Student: The target is PilW, a type IV pilus biogenesis/stability protein from Pseudomonadota.

Target sequence: MKTAHLLAALGFAGLLLSGCTTNPSAPGSSGSLDLRPAAERPVVSENQARAKIHTDLGMAYVTAQRVGVALDEVRTALAYDQTYAPAHHLQALVFMALNDPASARGAFARADALAPGDPEINNSYGWFLCVQGEVDEGIRMLEQSARNPYYTTPTRPMTNAGLCRMGQGQLEAAETYFRRAMTLDANNIQAVLNLAAIAYRRNNPEAAHVYLNTVHQKSPPTAESLWLGVRVERARNDKETEASYGSQLKSRFPTSPEYQKLIEGKYE

Starting binder: MSKLEKLEKEIKKEIEEVKKEARKEPDLRKGIDIIYDYYSYVQKLDFSDPIKALLNKMIIELGKFLIELEEELEKKK

In silico complex, binder last:
């Protein structure tokens, strides 16, 4: 199988040509306690295998913003296995996307009950609680997610915890979480961009400038990163770089709310 | 051609190669296992946009093919 050459081009370190690759970080003798994400556990029946496929498809459709199709996949997955925790997790994400927080809460509670300590569920549920204003409980779940030894992306719940604290206006606590996220994954561009935003809000445009350079060296700009760039370079009195960011914002994101703020002169 | 367009072409090519490899298996279950292993591998990749969007398209195509193969297996039972 020659699949590894494409993924090596993506900068991926490993080869997946062997089905005998072991997971040396997994504790092979946890007894009845299983802290692995439920979606990563071996399926135990043909019905669960089908529930998993439909759940995974539904997750991809949510990511593609095809929420109606994702809802159909939820129904199919649950028809195969009503006790498959990742299907209830998907259902919660679908209800969030449909702006139905009451139904999302019920689905998160079912997913959590079926797979206690699941780091994927804890991350999504913790973020949901934060958005609903239950910040302390949301943060506790996000931290539990990040502490799970089998979770391969703990930078995600730390980013969400930073965003949660930033929404409260607690910039110092938010900065701590984003720095943890960056330590966990140096390529977490969202964490670095938020550090730039915090530096700007704390009246340190020189630090914000450095963070933004890192963001734009590693990732194509977004409307958000360009708009922050305009404001940062304005604060630095770098009129040439400010104009460059503004021009990029106009040309690449002309219908964005960020460009609208630039036109209206609403620098904050 | 942009780097993103080149990557998309490589992804489409790799999907077709994996599908062909699975179809060469006379045992339909082994063909399903080939797709499922590759599908599971792609799911573990953690990239931001725009690469995340391309990998998501890949997941959808592989998942739909998995369903197609599972339905063929069920008809043989």
């Amino acid at each position: 199988m020659k699949t590894a050459h494409l993924l090596a081009a993506l900068g991926f370190a490993g080869l997946l040509l062997s089905g005998c690759t072991t997971n040396p970080s997994a504790p092979g003798s946890s007894g009845s306690l299983d802290l692995r994400p439920a979606a990563e556990r071996p399926v135990v029946s043909e019905n669960q295998a089908r529930a998993k496929i439909h759940t995974d498809l539904g997750m991809a459709y949510v990511t593609a913003q095809r929420v109606g199709v994702a809802l159909d996949e939820v129904r199919t997955a649950l028809a195969y296995d009503q006790t498959y925790a990742p299907a209830h997790h998907l259902q919660a994400l679908v209800f969030m996307a449909l702006n139905d927080p009451a139904s999302a809460r019920g689905a998160f509670a079912r997913a959590d009950a079926l797979a206690p300590g699941d780091p994927e569920i804890n991350n999504s549920y913790g973020w949901f609680l934060c958005v609903q204003g239950e910040v302390d409980e949301g943060i506790r779940m996000l931290e539990q997610s990040a502490r799970n030894p089998y979770y391969t992306t703990p930078t995600r719940p730390m980013t969400n915890a930073g965003l949660c604290r930033m929404g409260q206006g607690q910039l110092e606590a938010a900065e701590t979480y984003f720095r943890r996220a960056m330590t966990l994954d140096a390529n977490n561009i969202q964490a670095v961009l938020n550090l730039a935003a915090i530096a700007y809000r704390r009246n340190n445009p020189e630090a914000a400038h450095v963070y933004l350079n890192t963001v734009h060296q590693k990732s194509p700009p977004t409307a958000e990163s360009l708009w922050l760039g305009v404001r940062v370079e304005r604060a630095r009195n770098d009129k040439e770089t400010e104009a460059s960011y503004g021009s990029q914002l106009k040309s690449r994101f002309p219908t964005s709310p960020e460009y609208q703020k630039l036109i209206e002169g609403k620098y904050e | 051609m942009s780097k993103l367009e080149k990557l998309e072409k490589e992804i489409k090519k790799e999907i077709e190669e994996v599908k062909k490899e699975a179809r060469k298996e006379p045992d339909l279950r082994k063909g399903i296992d080939i797709i499922y292993d590759y599908y599971s591998y792609v799911q573990k990749l953690d990239f931001s946009d725009p690469i995340k969007a391309l990998l998501n398209k890949m997941i959808i195509e592989l998942g739909k093919f998995l369903i197609e193969l599972e339905e063929e297996l069920e008809k043989k039972k």

All structures here, and all verdicts on binding, are computed rather than measured.

The first mutant is Gly63→Leu, in the binder's third helix, where glycine only grazes target Ile53 and Leu57. Gain, loss, or wash?

Tutor: A large predicted gain, making this the reference. Leu63 packs against target Asp56 and Leu57, probably filling space that glycine left empty, and leucine also suits a helix better. The pose shifts: binder Tyr39 replaces Gln43 as Asp56's hydrogen-bond partner, and binder Lys64 reaches target Leu57.

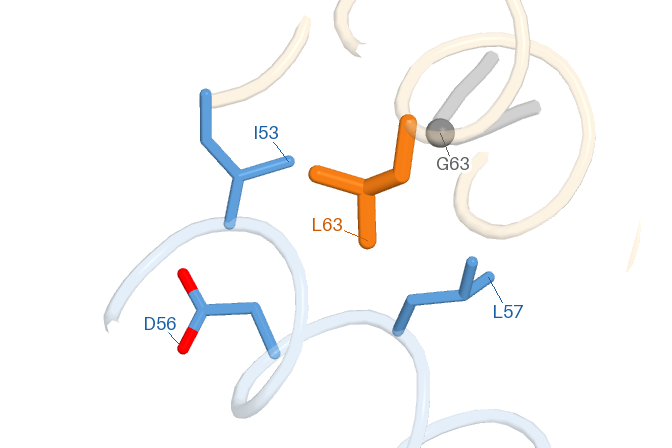
Gly63→Leu beside target Ile53, Asp56 and Leu57, with the old residue gray, the new one orange and the target's residues blue. Here and below, any dashes link polar atoms that lie close in one sampled model; a bond that most other predictions lack is treated as absent in the text.

Student: In the same helix, Lys57 has no stable contact, while Ile67 rests on target Ile53 and His54. Does Lys57→Glu/Ile67→Val raise, lower or preserve binding?

Tutor: It is predicted to lower it sharply. Glu57 finds no lasting partner, Val67 keeps only Ile53, and the binder sits differently. Shortening residue 67 may loosen the packing, but the two effects can't be separated.

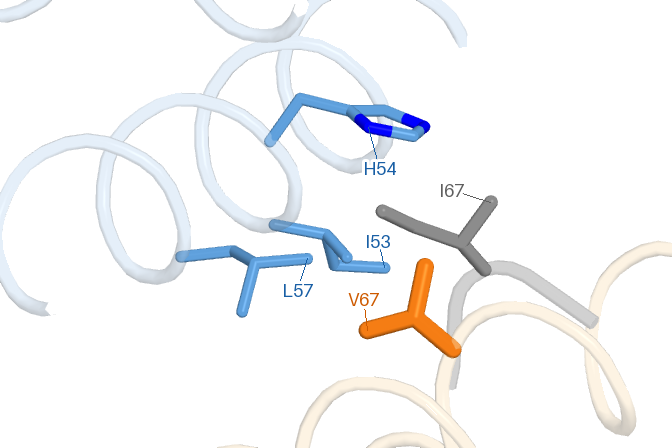
Ile67→Val with target Ile53, His54 and Leu57.

Student: What is the expected effect of Tyr38→Trp/Ile59→Asp? Tyr38, in the second helix, lies against target Thr3 and Leu6; Ile59, in the third, brushes target Ala60.

Tutor: Binding is expected to diminish greatly. Neither new residue holds a contact, and the pose shifts. Tryptophan may be too bulky, or aspartate unwelcome beside a nonpolar surface.

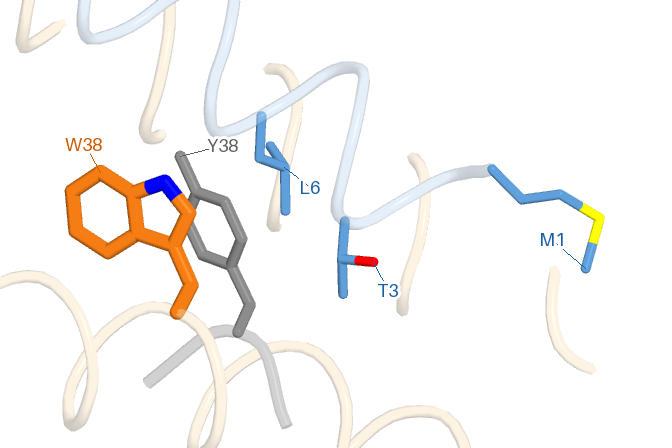
Tyr38→Trp near target Met1, Thr3 and Leu6.

Student: Asn56, in the third helix, hydrogen-bonds to the backbone of target Ala60 and packs against that residue and Thr63. Is Asn56→Thr a gain, a loss or a wash?

Tutor: A large predicted loss. Thr56 keeps none of those contacts, and the binder adopts another pose. Threonine is polar too, but its shorter, branched side chain probably can't reach the backbone as the amide does.

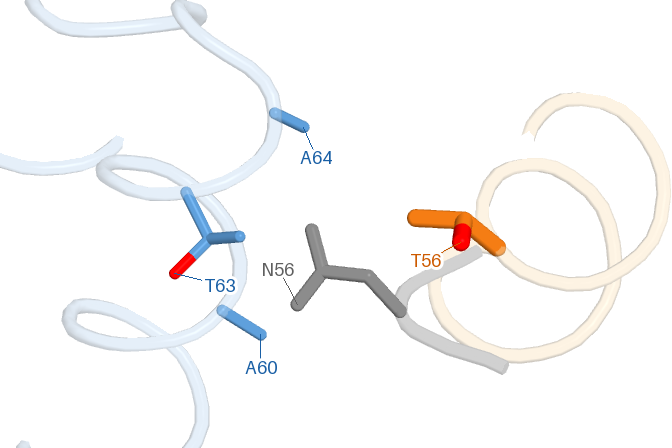
Asn56→Thr with target Ala60, Thr63 and Ala64.

Student: The binder's last residue, Lys77, sits near the like charge of target Arg50. Would Lys77→Arg raise, lower or preserve binding?

Tutor: Preserve it, by the predictions, so the reference stays. Arg77 forms a salt bridge with target Glu46 in a shifted pose. An exposed ion pair at a flexible chain end may simply be worth little.

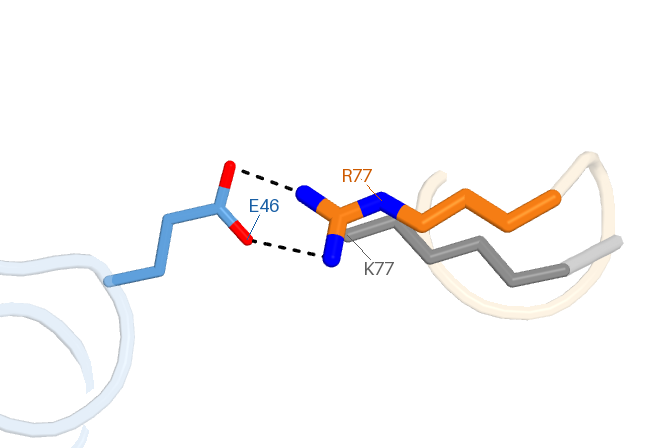
Lys77→Arg with target Glu46.

Student: What should I expect from Leu7→Tyr/Ile67→Gln? Leu7, in the first helix, touches target Leu10, and Ile67 still rests on target Ile53 and His54.

Tutor: Much weaker predicted binding. Tyr7 has no stable contact, and Gln67 only skims target Ile53, His54 and Leu57. As the pose shifts, binder Ile60 and Lys64 lose Leu57, and Glu14 loses target Leu6. A polar amide on this largely hydrophobic patch is a plausible cause, though it isn't tested alone.

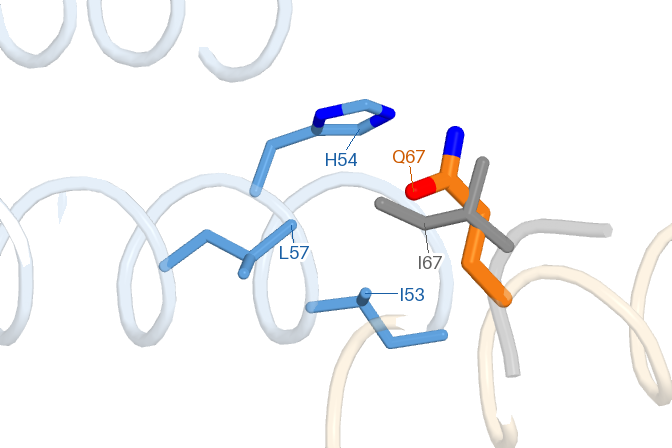
Ile67→Gln with target Ile53, His54 and Leu57.

Student: Next is Tyr36→Trp/Lys57→Glu. Tyr36, in the second helix, just reaches target Lys52, and Lys57 has no regular partner. Gain, loss, or wash?

Tutor: A predicted gain, and the new reference carries both mutations along with Leu63. Trp36 packs against target Lys52 and Ile53, while Glu57 grazes target Ala64. The larger ring could add useful packing, but either mutation might be responsible. Glu57 is evidently tolerable, which casts suspicion on Val67 in the earlier pair.

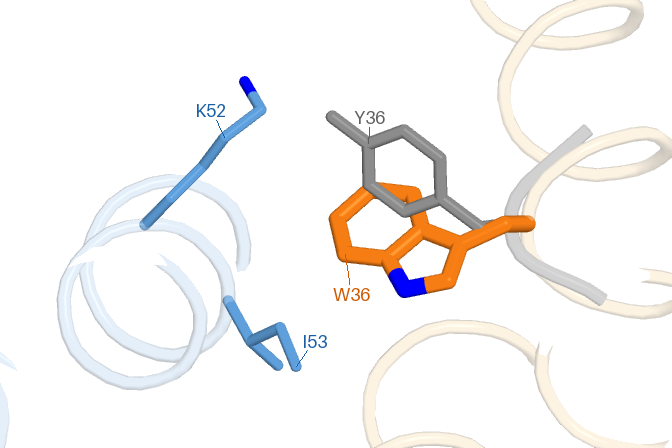
Tyr36→Trp with target Lys52 and Ile53.

Student: Does Leu28→Ile/Ile67→Val raise, lower or preserve binding? Leu28, in the second helix, makes no lasting target contact; Ile67 covers target Ile53 and His54.

Tutor: It lowers predicted binding greatly. Ile28 stays out of contact, Val67 again loses His54, and the pose changes. Every mutant replacing Ile67 has fared badly, suggesting that the site needs isoleucine's length and hydrophobicity, although each carried a second mutation.

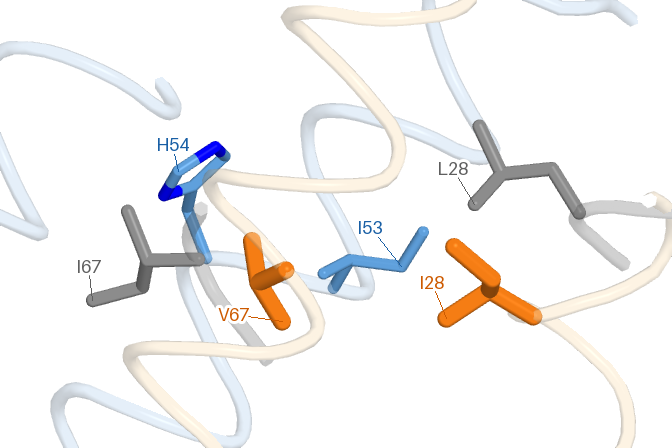
Leu28→Ile/Ile67→Val, with target Ile53 and His54 drawn and the old binder overlaid on the new pose.

Student: Binder Phe47, in a loop, packs against target Phe12. Ile60, in the third helix, meets target Leu57, Ala60 and Tyr61. What is expected of Phe47→Asp/Ile60→Val?

Tutor: It is expected to diminish binding. Asp47 loses Phe12, Val60 loses Ala60, and binder Lys64 slips off Leu57 as the pose shifts. Both mutations remove hydrophobic surface, so either could contribute.

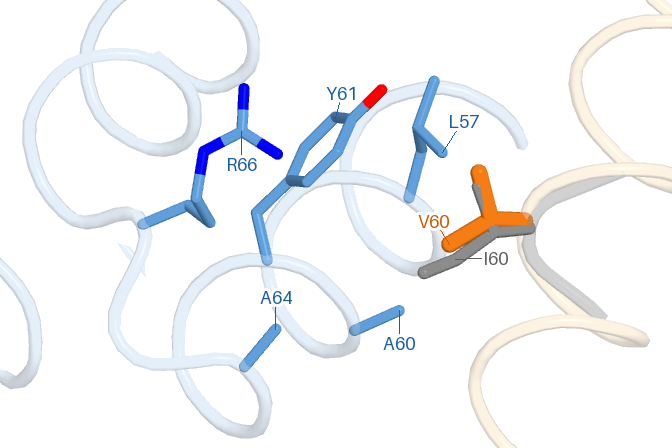
Ile60→Val among target Leu57, Ala60, Tyr61, Ala64 and Arg66.

Student: Loop residue Asp49 brushes target Pro220, and Glu74, late in the third helix, forms a salt bridge with target Arg50. Asp49→Tyr/Glu74→Gln: gain, loss, or wash?

Tutor: A predicted loss. Tyr49 has no stable contact, Gln74 only grazes Arg50, and the pose shifts. Glutamine keeps glutamate's shape without its charge, so the missing salt bridge is a likely cause, though Tyr49 may share the blame.

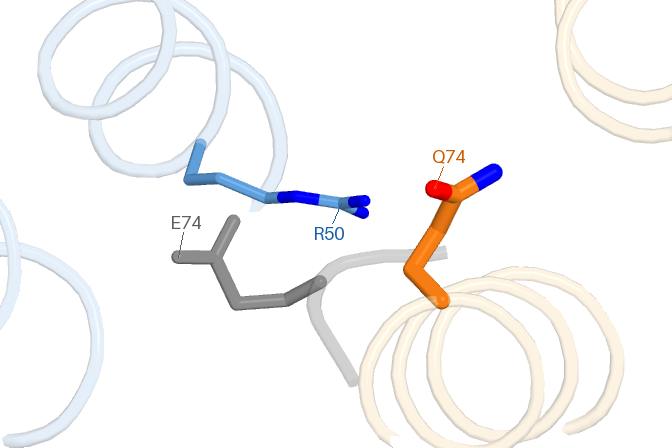
Glu74→Gln with target Arg50, the old binder overlaid on the new pose.

Student: Binder Trp36 lies against target Lys52 and Ile53. Does Trp36→Glu raise, lower or preserve binding?

Tutor: Predicted binding is roughly preserved, and the reference keeps Trp36. Glu36 holds no contact, and binder Phe47 also lets go of target Phe12. The ring's packing therefore seems dispensable. The earlier gain may owe more to Glu57, or to removing tyrosine; the contacts don't settle it.

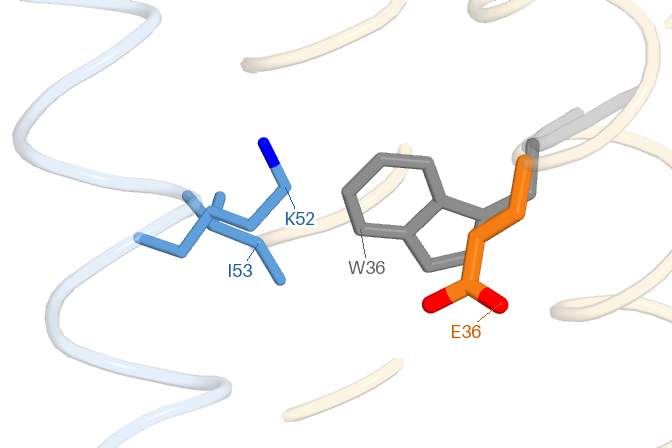
Trp36→Glu with target Lys52 and Ile53.

Student: What is the expected effect of Leu7→Tyr/Tyr38→Phe? Binder Leu7 touches target Leu10, while Tyr38 has no consistent contact in this reference.

Tutor: It is expected to have little effect, so neither is kept. Tyr7 retains Leu10, and Phe38 packs against target Thr3. These positions seem to accept such swaps, which points further toward Gln67 as the trouble in the earlier Tyr7 mutant.

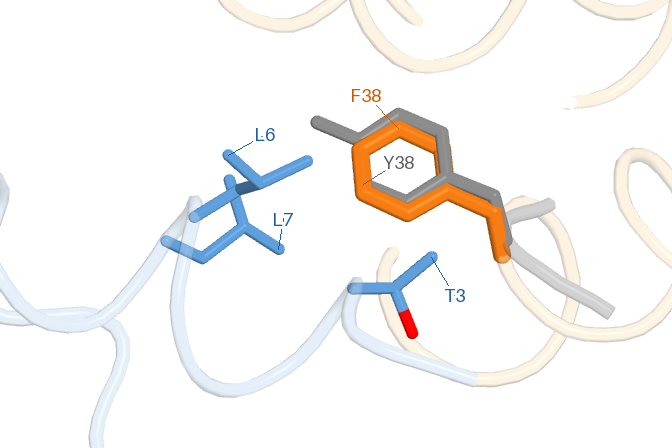
Tyr38→Phe near target Thr3, Leu6 and Leu7.

Student: Now Glu74→Ala alone, at the binder's salt bridge to target Arg50. Gain, loss, or wash?

Tutor: A predicted loss. Ala74 scarcely reaches Arg50, and the shifted pose brings binder Arg29 near that positive charge. Binder Trp36 slides to target Asp56 and Leu57, and Tyr39 loses its hydrogen bond. Together with the glutamine result, this suggests that a negative charge here helps hold the binder in register.

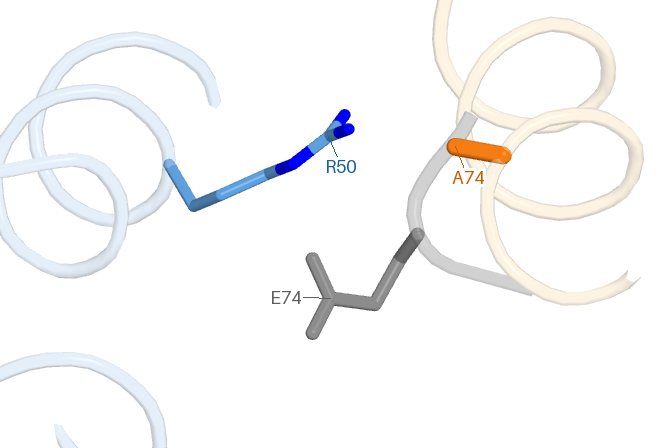
Glu74→Ala with target Arg50, the old binder overlaid on the new pose.

Student: Glu14, in the first helix, hydrogen-bonds to target His5 and packs against target Leu6. Does Glu14→Gln raise, lower or preserve binding?

Tutor: The predictions say it lowers it. Gln14 loses both contacts and only brushes target Leu10 in a different pose. A carboxylate is probably a better partner for histidine than a neutral amide is.

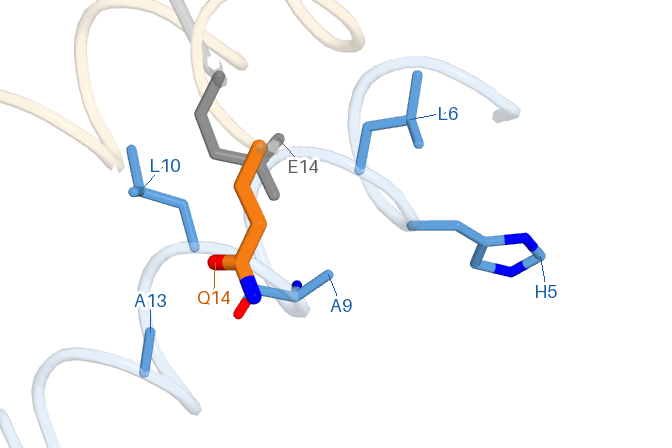
Glu14→Gln near target His5, Leu6, Ala9, Leu10 and Ala13.

Student: What is expected of Ile60→Phe/Leu63→Gly? Binder Ile60 contacts target Leu57, Ala60 and Tyr61, and Leu63 contacts target Asp56 and Leu57.

Tutor: Binding is expected to diminish greatly. No reliable pose emerges, so there are no new contacts to read. Glycine undoes the earlier improvement at 63, and phenylalanine may crowd its site, but its share is unknown.

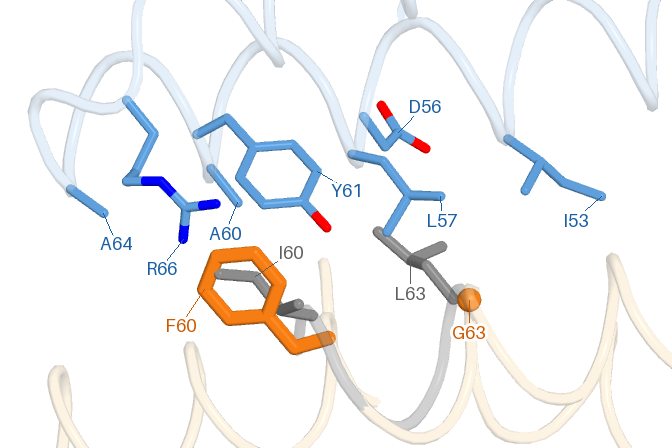
Ile60→Phe/Leu63→Gly with target Ile53, Asp56, Leu57, Ala60 and Tyr61.

Student: Which design is best overall?

Tutor: The one carrying Tyr36→Trp/Lys57→Glu/Gly63→Leu. It has a confidently modelled interface and far better predicted binding than the start.

Final binder: MSKLEKLEKEIKKEIEEVKKEARKEPDLRKGIDIIWDYYSYVQKLDFSDPIKALLNEMIIELLKFLIELEEELEKKK

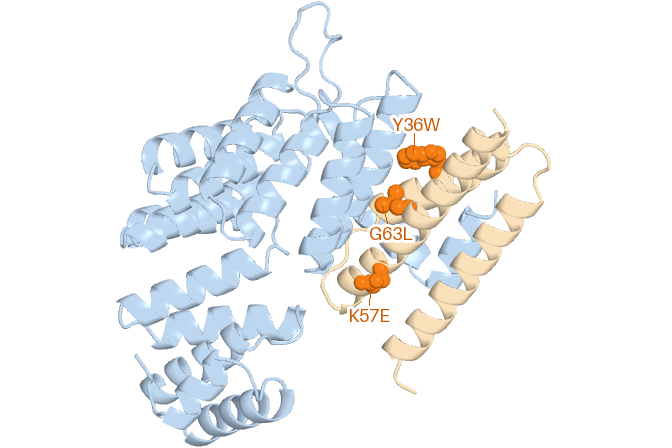
The final complex, with the target pale blue, the binder pale orange and the side chains that differ from the start as orange spheres.

Student: So what does this target want from a binder?

Tutor: The predictions favor hydrophobic side chains along the target helix bearing Ile53, Leu57 and Ala60. Binder Leu63 has the clearest support, with Ile67 and, less certainly, Ile60 supported by paired mutations.

Around that core, they favor specific polar partners: binder Asn56 for the backbone of target Ala60, Glu74 for target Arg50, and Glu14 for target His5. Binder Glu70 also pairs with Arg50, and Tyr39 with target Asp56, though neither is mutated here. Binder positions 7, 36 and 77 tolerate some change, and Glu57 is worth keeping, although its own contribution is unproven.

Avoid glycine at 63, shorter or polar residues at 67, threonine at 56, and neutralizing Glu14 or Glu74. Even conservative swaps at these anchors can move the whole binder and weaken predicted binding.